Target: Thioesterase domain-containing protein

Target sequence: MRPTPPGPERFPAWTEEKLRIADTDLNGHINNGAIGALFEAGRGELLTEIAGLPQARAVAIALARVEIDYLRELHYPGRVRIGTFVARIGGSSFALQQGLFAGEACHAAALSVMVALDRETRRATAVPPALRAALERLQPP

Starting minibinder: GKSPEEQAEDRLKLFSPYMTDDMKSSDKFKDRFLDVMAELIKDGLGDNLPKTPEQIKSFLNALAQ

A model of the two together, with the target as the first chain:
């Protein structure tokens, strides 16, 4: 299965970022590493909110996989928005879908698989109830 | 079909070429790997497990921390 984001109206969570000239390649395009970092910023905003929840200190969230489809070339200068929704919630894991938008155009799509680990044992552990409730509010309608 | 635990064992074998000697020799690391892999499969994410060498190495390094 590929990352295939819905249109921008389908995302419940947004992160805005300003493109940087330092992130361009010799062809004037925003490089793939920078696109990965933009998606990471979107996940980081979500995870920062999660860190404030009850039970958060007992659990570490590990990134098991990131898959990125590069759909359109992205050019400096400009602003982008990263849409994030929760695509799946399991017992010990969840998946995020993300879209990288410049205006109405989707330039890249990402799928991230996250696993909850017990902070001490580093074994897979249940997604805590407060985290589960927060993730459920970020599922698409 | 195979149980999630059996599929996790298959993944341990498949990922073994990318493990460091320390990872291969650690029973704690192998148990952690099997546990996480089985839970991802139980959660319905079997088709979204690491596939490329770079994804596999990144996953193994995340577990080793």
């Amino acid at each position: 299965m590929r990352p295939t984001p819905p249109g921008p109206e389908r995302f419940p969570a947004w992160t805005e970022e300003k493109l940087r000239i330092a992130d361009t390649d010799l062809n004037g395009h925003i490089n793939n590493g920078a696109i990965g970092a933009l998606f990471e910023a979107g996940r980081g905003e979500l995870l920062t909110e999660i860190a404030g929840l009850p039970q958060a200190r007992a659990v570490a969230i590990a990134l098991a996989r990131v898959e990125i489809d590069y759909l359109r070339e992205l050019h400096y200068p400009g602003r982008v928005r990263i849409g994030t929704f929760v695509a799946r919630i399991g017992g010990s894991s969840f998946a995020l879908q993300q879209g990288l938008f410049a205006g109405e155009a989707c330039h890249a799509a990402a799928l991230s698989v996250m696993v909850a680990l017990d902070r001490e044992t580093r074994r897979a552990t249940a997604v805590p109830p407060a985290l589960r409730a927060a993730l459920e509010r970020l599922q698409p309608p | 079909g195979k149980s999630p635990e059996e599929q996790a064992e298959d993944r341990l074998k498949l990922f073994s070429p990318y493990m460091t000697d320390d990872m291969k020799s650690s029973d704690k690391f192998k148990d952690r790997f099997l546990d996480v892999m089985a839970e991802l499969i139980k959660d319905g994410l079997g088709d979204n497990l690491p596939k490329t060498p770079e994804q596999i190495k990144s996953f193994l390094n995340a577990l080793a921390q």

Every structure and binding effect described here was predicted by computation, not measured.

## Step 1: N48Q

Applied to the starting binder, the first parent, N48Q was predicted to disfavor binding. This loop residue kept its backbone hydrogen bond to target R65, and the longer glutamine also reached target L111. The contacts did not explain the decline.

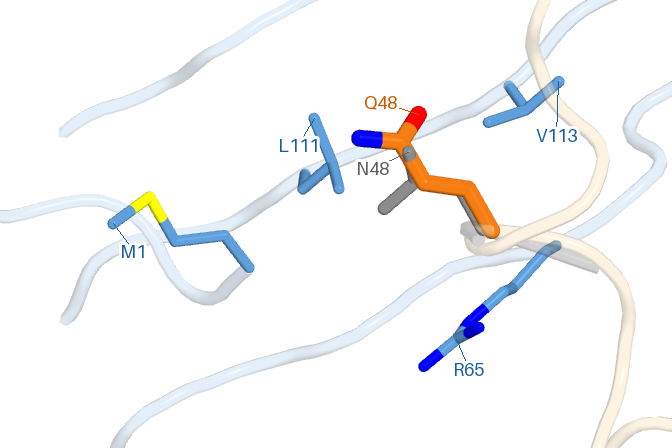
N48Q near target M1, R65, L111 and V113, with the old side chain gray, the new one orange and target residues blue. Only one of the repeated predictions is pictured each time, with dashes for its possible hydrogen bonds; the text goes by what most predictions agree on, which may be fewer bonds.

## Step 2: D35N

The D35N variant's modelled grip on the target was tighter than before. In helix 3, the neutral amide gave up a salt bridge to target R123 but still lay against that residue and hydrogen-bonded to the backbone of target A124. Binder L45 and N48 gained packing with target V113 and M1, respectively, while binder E39 lost its hydrogen bond to target S92. Better seating of the loop may have outweighed the losses. This variant became the parent.

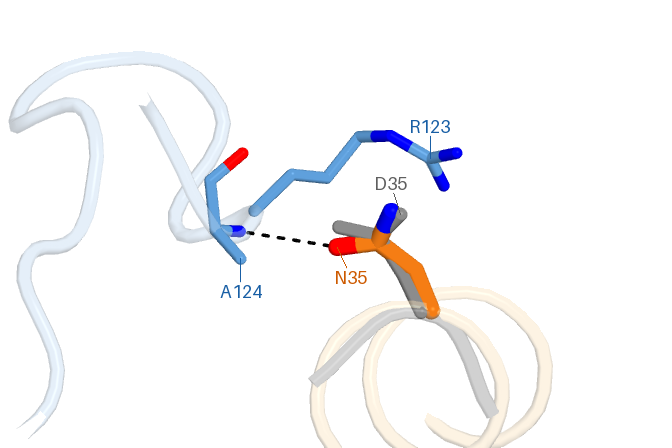
D35N beside target R123 and A124.

## Step 3: N48T

N48T was predicted to make a far poorer binder than the parent. The asparagine had touched target M1 and hydrogen-bonded to its backbone. Threonine instead met target L111 and made a backbone hydrogen bond to target R65, while binder L45 came off target V113. A side chain that branches next to the backbone may suit this loop badly.

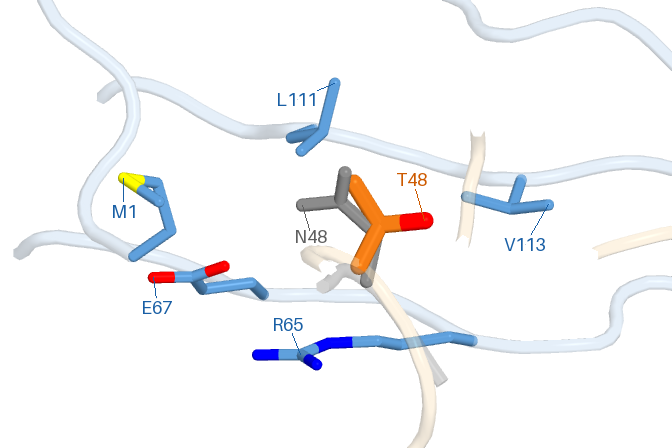
N48T with target M1, R65, E67, L111 and V113.

## Step 4: L49V

Relative to the parent, L49V greatly weakened the computed association with the target. Both residues made the same backbone hydrogen bond to target R65, so the contacts offered no explanation. Possibly leucine supported the binder's loop in a way the shorter valine could not.

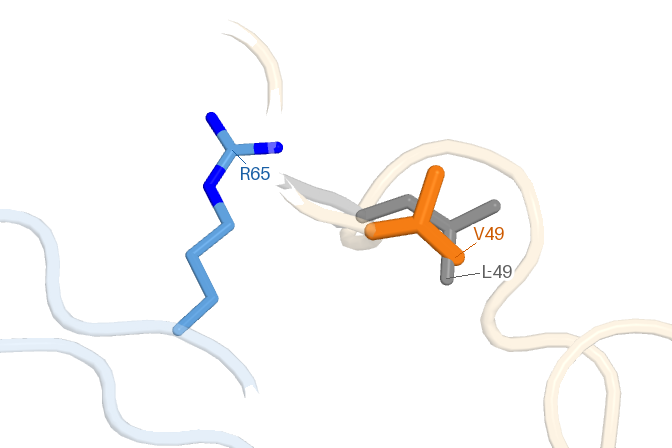
L49V next to target R65.

## Step 5: D43L and F59I

Together, D43L and F59I strongly disfavored predicted binding, and the variant could not be placed reliably on the target. In the parent, D43 of helix 3 had hydrogen-bonded to the backbone of target G91, S92 and S93 and to the S93 side chain, while F59 of helix 4 had rested on target A64. A leucine side chain cannot form those bonds, a plausible cost, though neither mutation was tested alone.

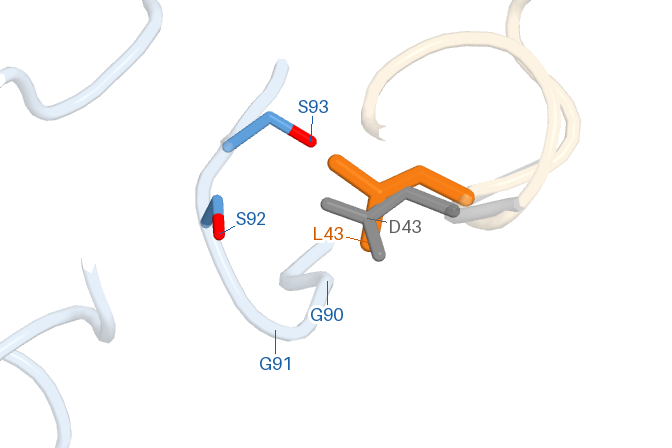
D43L overlaid on the parent's pose, with target G90, G91, S92 and S93.

## Step 6: L45R and L49E

With L45R and L49E, the binder's expected grip was looser than before. Binder L45 had packed against target R88 and V113, whereas arginine found no lasting partner. Binder E49 retained the backbone hydrogen bond to target R65. Other contacts shifted, with binder N48 leaving target M1 and binder L40 reaching target A64. A positive charge near target R88 was probably unhelpful, but the two mutations' effects could not be separated.

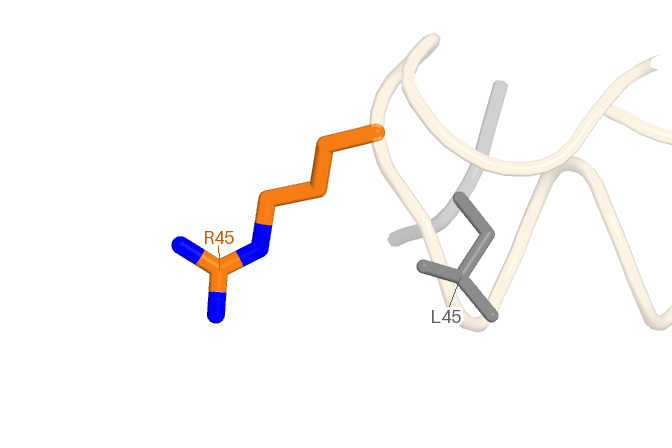
L45R with the parent overlaid on the new pose and no target residue near enough to draw.

## Step 7: D31W

D31W likely made a poorer binder than the parent, according to the prediction. Aspartate at this helix 3 position had formed a salt bridge with target R123, which tryptophan only grazed. The large ring apparently offered little in exchange for the charge pair.

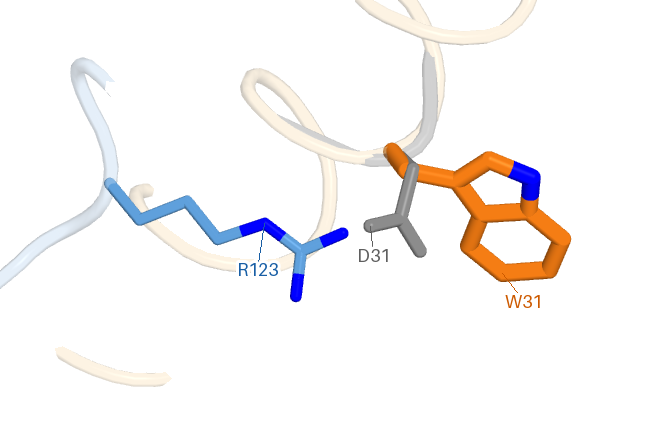
D31W beside target R123.

## Step 8: P50Q

Compared with the parent, P50Q sharply weakened the modelled association. The loop proline had only brushed target A64 and R65, whereas glutamine hydrogen-bonded to the A64 backbone. Binder V36 and L45 also gained packing, although binder Q55 lost its contact with target R65. Proline restricts backbone motion, so its value may have been in holding the loop's shape.

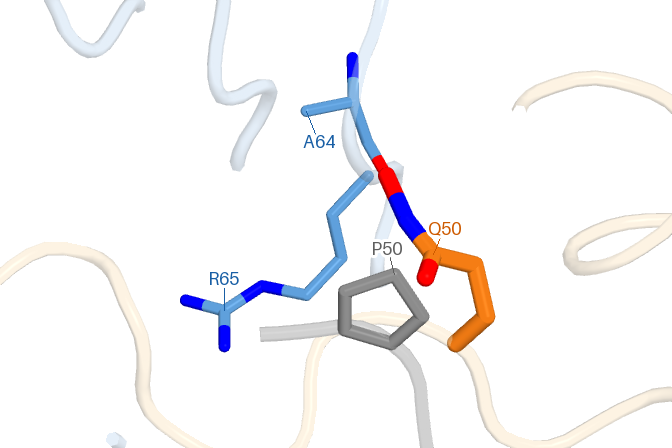
P50Q near target A64 and R65.

## Step 9: N48E

Applied to the parent, N48E was predicted to be about binding-neutral. Glutamate exchanged the contacts with target M1 for a salt bridge and a backbone hydrogen bond to target R65. Meanwhile, binder L49 lost its own bond to that arginine, and binder L45 left target V113. The gains and losses seemed to cancel, and the parent was kept.

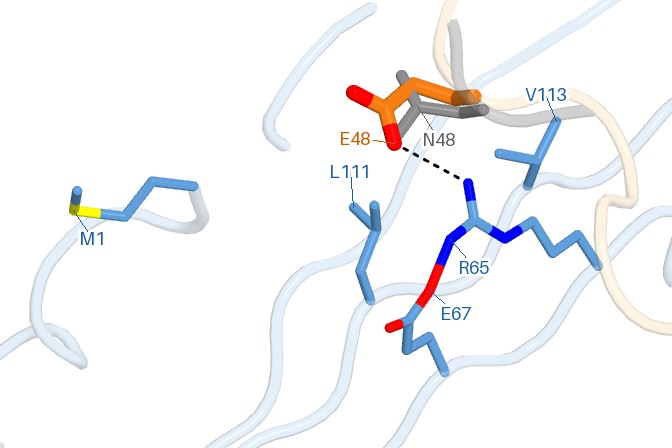
N48E with target M1, R65, E67, L111 and V113.

## Step 10: L49I and F59W

The variant carrying L49I and F59W had a much looser computed grip than the parent. No dependable bound arrangement emerged to compare with the old contacts, binder L49 to target R65 and binder F59 to target A64. Isoleucine branches like the valine in step 4, and tryptophan may have been too bulky, so either mutation or both could have been responsible.

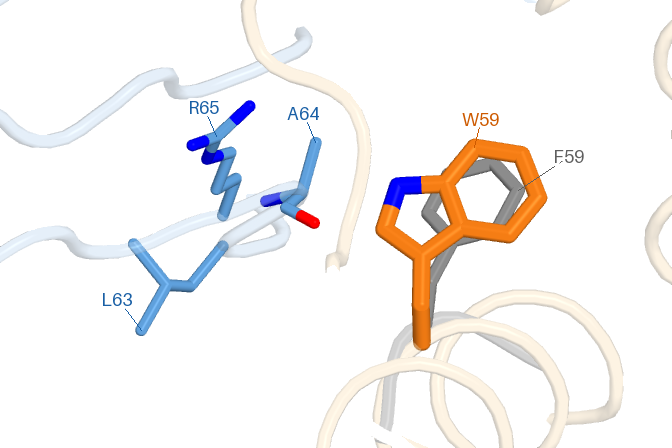
F59W overlaid on the parent's pose, with target L63, A64 and R65.

## Step 11: L45F

L45F was predicted to make a better binder than the parent. Leucine had reached from the loop to target R88 and V113. Phenylalanine kept those contacts and added target S93, F94 and A95, suggesting that its broad, flat ring covered this face of the target's strands more fully. The variant, now carrying D35N and L45F, became the parent.

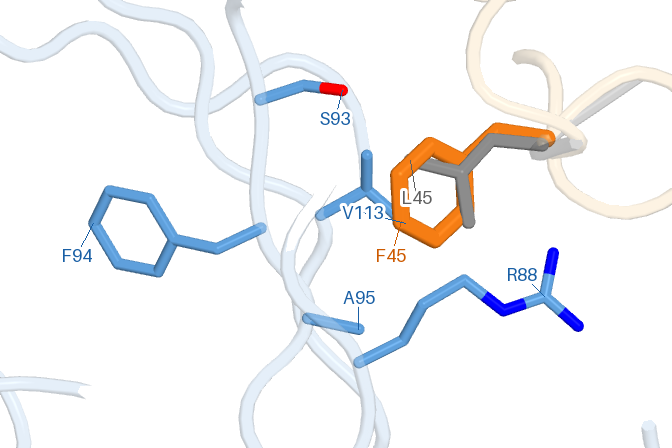
L45F against target R88, S93, F94, A95 and V113.

## Step 12: D43Q

Relative to the new parent, D43Q greatly weakened the predicted association. Glutamine still hydrogen-bonded to target S92 and S93, but lost the bond to the target G91 backbone and the packing against target G90. A short, charged carboxylate probably fitted the backbone NH groups of this turn better than a longer, neutral amide.

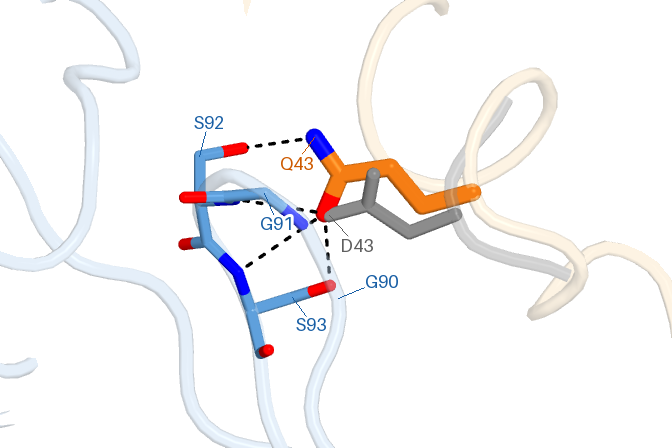
D43Q at target G90, G91, S92 and S93.

## Step 13: F45K

In the parent, F45K heavily disfavored modelled binding. The ring's packing across the target's strands disappeared, and lysine settled on no target residue. Binder G44 also lost its backbone hydrogen bond to target R88, and new contacts from binder D43 and N48 evidently did not compensate. As with arginine in step 6, a flexible positive side chain seemed ill-suited to this patch.

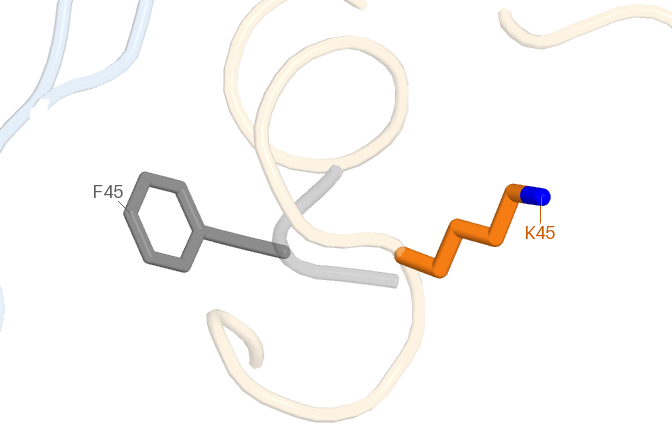
F45K with the parent overlaid on the new pose and no target residue within drawing range.

## Step 14: L40T

The L40T variant's predicted hold on the target was looser than before. Leucine in helix 3 had leaned on target A64, while threonine only skimmed target S93, V113 and V115. Binder V36 also shifted from target V115 to A124. The smaller, more polar side chain probably filled this largely nonpolar area less well.

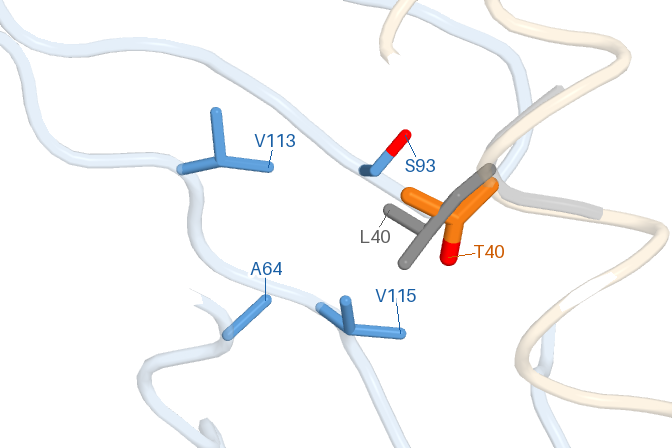
L40T with target A64, S93, V113 and V115.

## Step 15: V36L

V36L gave a binder expected to be far poorer than the parent. Both side chains reached from helix 3 to target V115. Binder E39 gained a hydrogen bond to target S92, and binder Q55 lost one to the backbone of target V66. These modest changes did not explain so large a drop, though leucine's extra bulk may have nudged the helix.

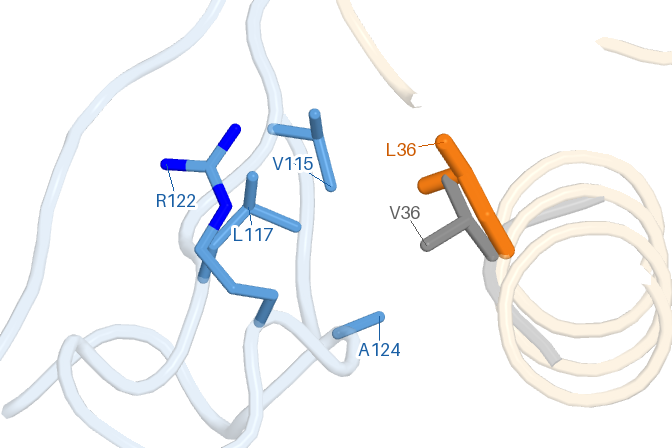
V36L near target V115, L117, R122 and A124.

## Step 16: N35Y and F45Y

Against the parent, N35Y with F45Y greatly weakened the computed association. Binder Y35 lay against target R123 and A124 but lacked asparagine's hydrogen bond to the A124 backbone. Binder Y45 preserved the ring's packing and added a hydrogen bond to the backbone of target A95. The lost bond or the cost of burying a hydroxyl could have mattered, but neither mutation was isolated.

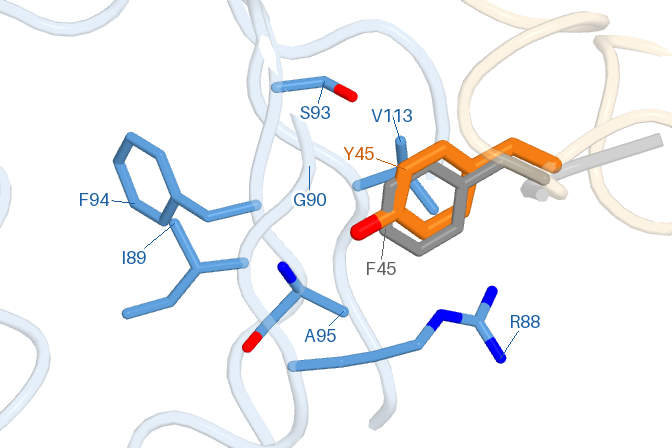
F45Y with target R88, I89, G90, S93, F94, A95 and V113.

## Step 17: R32I and K51E

Applied together to the parent, R32I and K51E favored predicted binding. In helix 3, isoleucine packed against target R122 as arginine had, but without the like charge. In the loop, lysine had scarcely reached target R65, whereas glutamate formed a salt bridge with it. Both plausibly suited this positive surface better, though their separate contributions were unknown. Both mutations were kept.

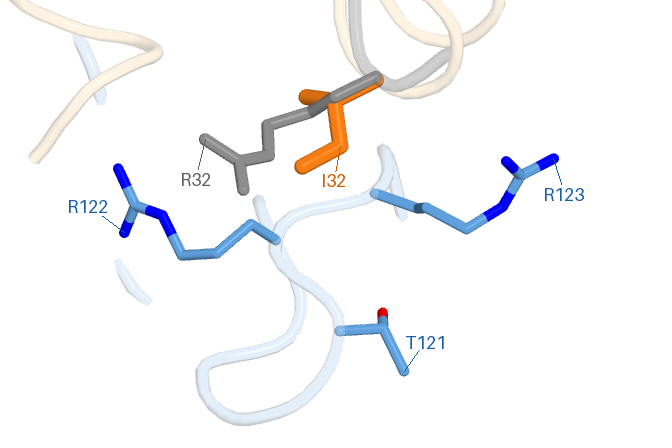
R32I beside target T121, R122 and R123.

## The resulting design

The best design overall carried R32I, D35N, L45F and K51E, and was predicted to bind far better than the start, with a confidently modelled interface.

Final sequence: GKSPEEQAEDRLKLFSPYMTDDMKSSDKFKDIFLNVMAELIKDGFGDNLPETPEQIKSFLNALAQ

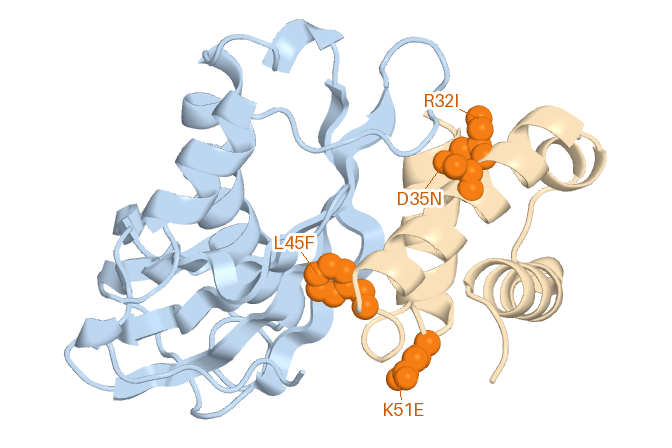
The final complex, with the target pale blue, the binder pale orange and the side chains that differ from the start as orange spheres.

## What the target wants from a binder

The predictions favored two anchors on the binder: aspartate at 43, hydrogen-bonding to the target's G91–S93 turn, and phenylalanine at 45, spread over the neighboring strands. Along helix 3, they preferred valine at 36 against target V115, leucine at 40, and asparagine at 35 bonded to the backbone of target A124. Binder F59 stayed against target A64, but was never varied alone.

Around the target's arginines, the favored design placed binder D31 opposite R123, binder E51 opposite R65 and uncharged binder I32 against R122, the last two supported only as a pair. Extra negative charge was not always useful, since asparagine outranked aspartate at 35 and glutamate only matched asparagine at 48.

The predictions argued against a positive charge at binder position 45, a longer neutral residue at 43, leucine at 36, threonine at 40, tryptophan at 31, and glutamine or threonine at 48. They also favored leaving binder L49 and P50 alone: although those side chains made little contact with the target, replacing either by itself carried a large predicted cost.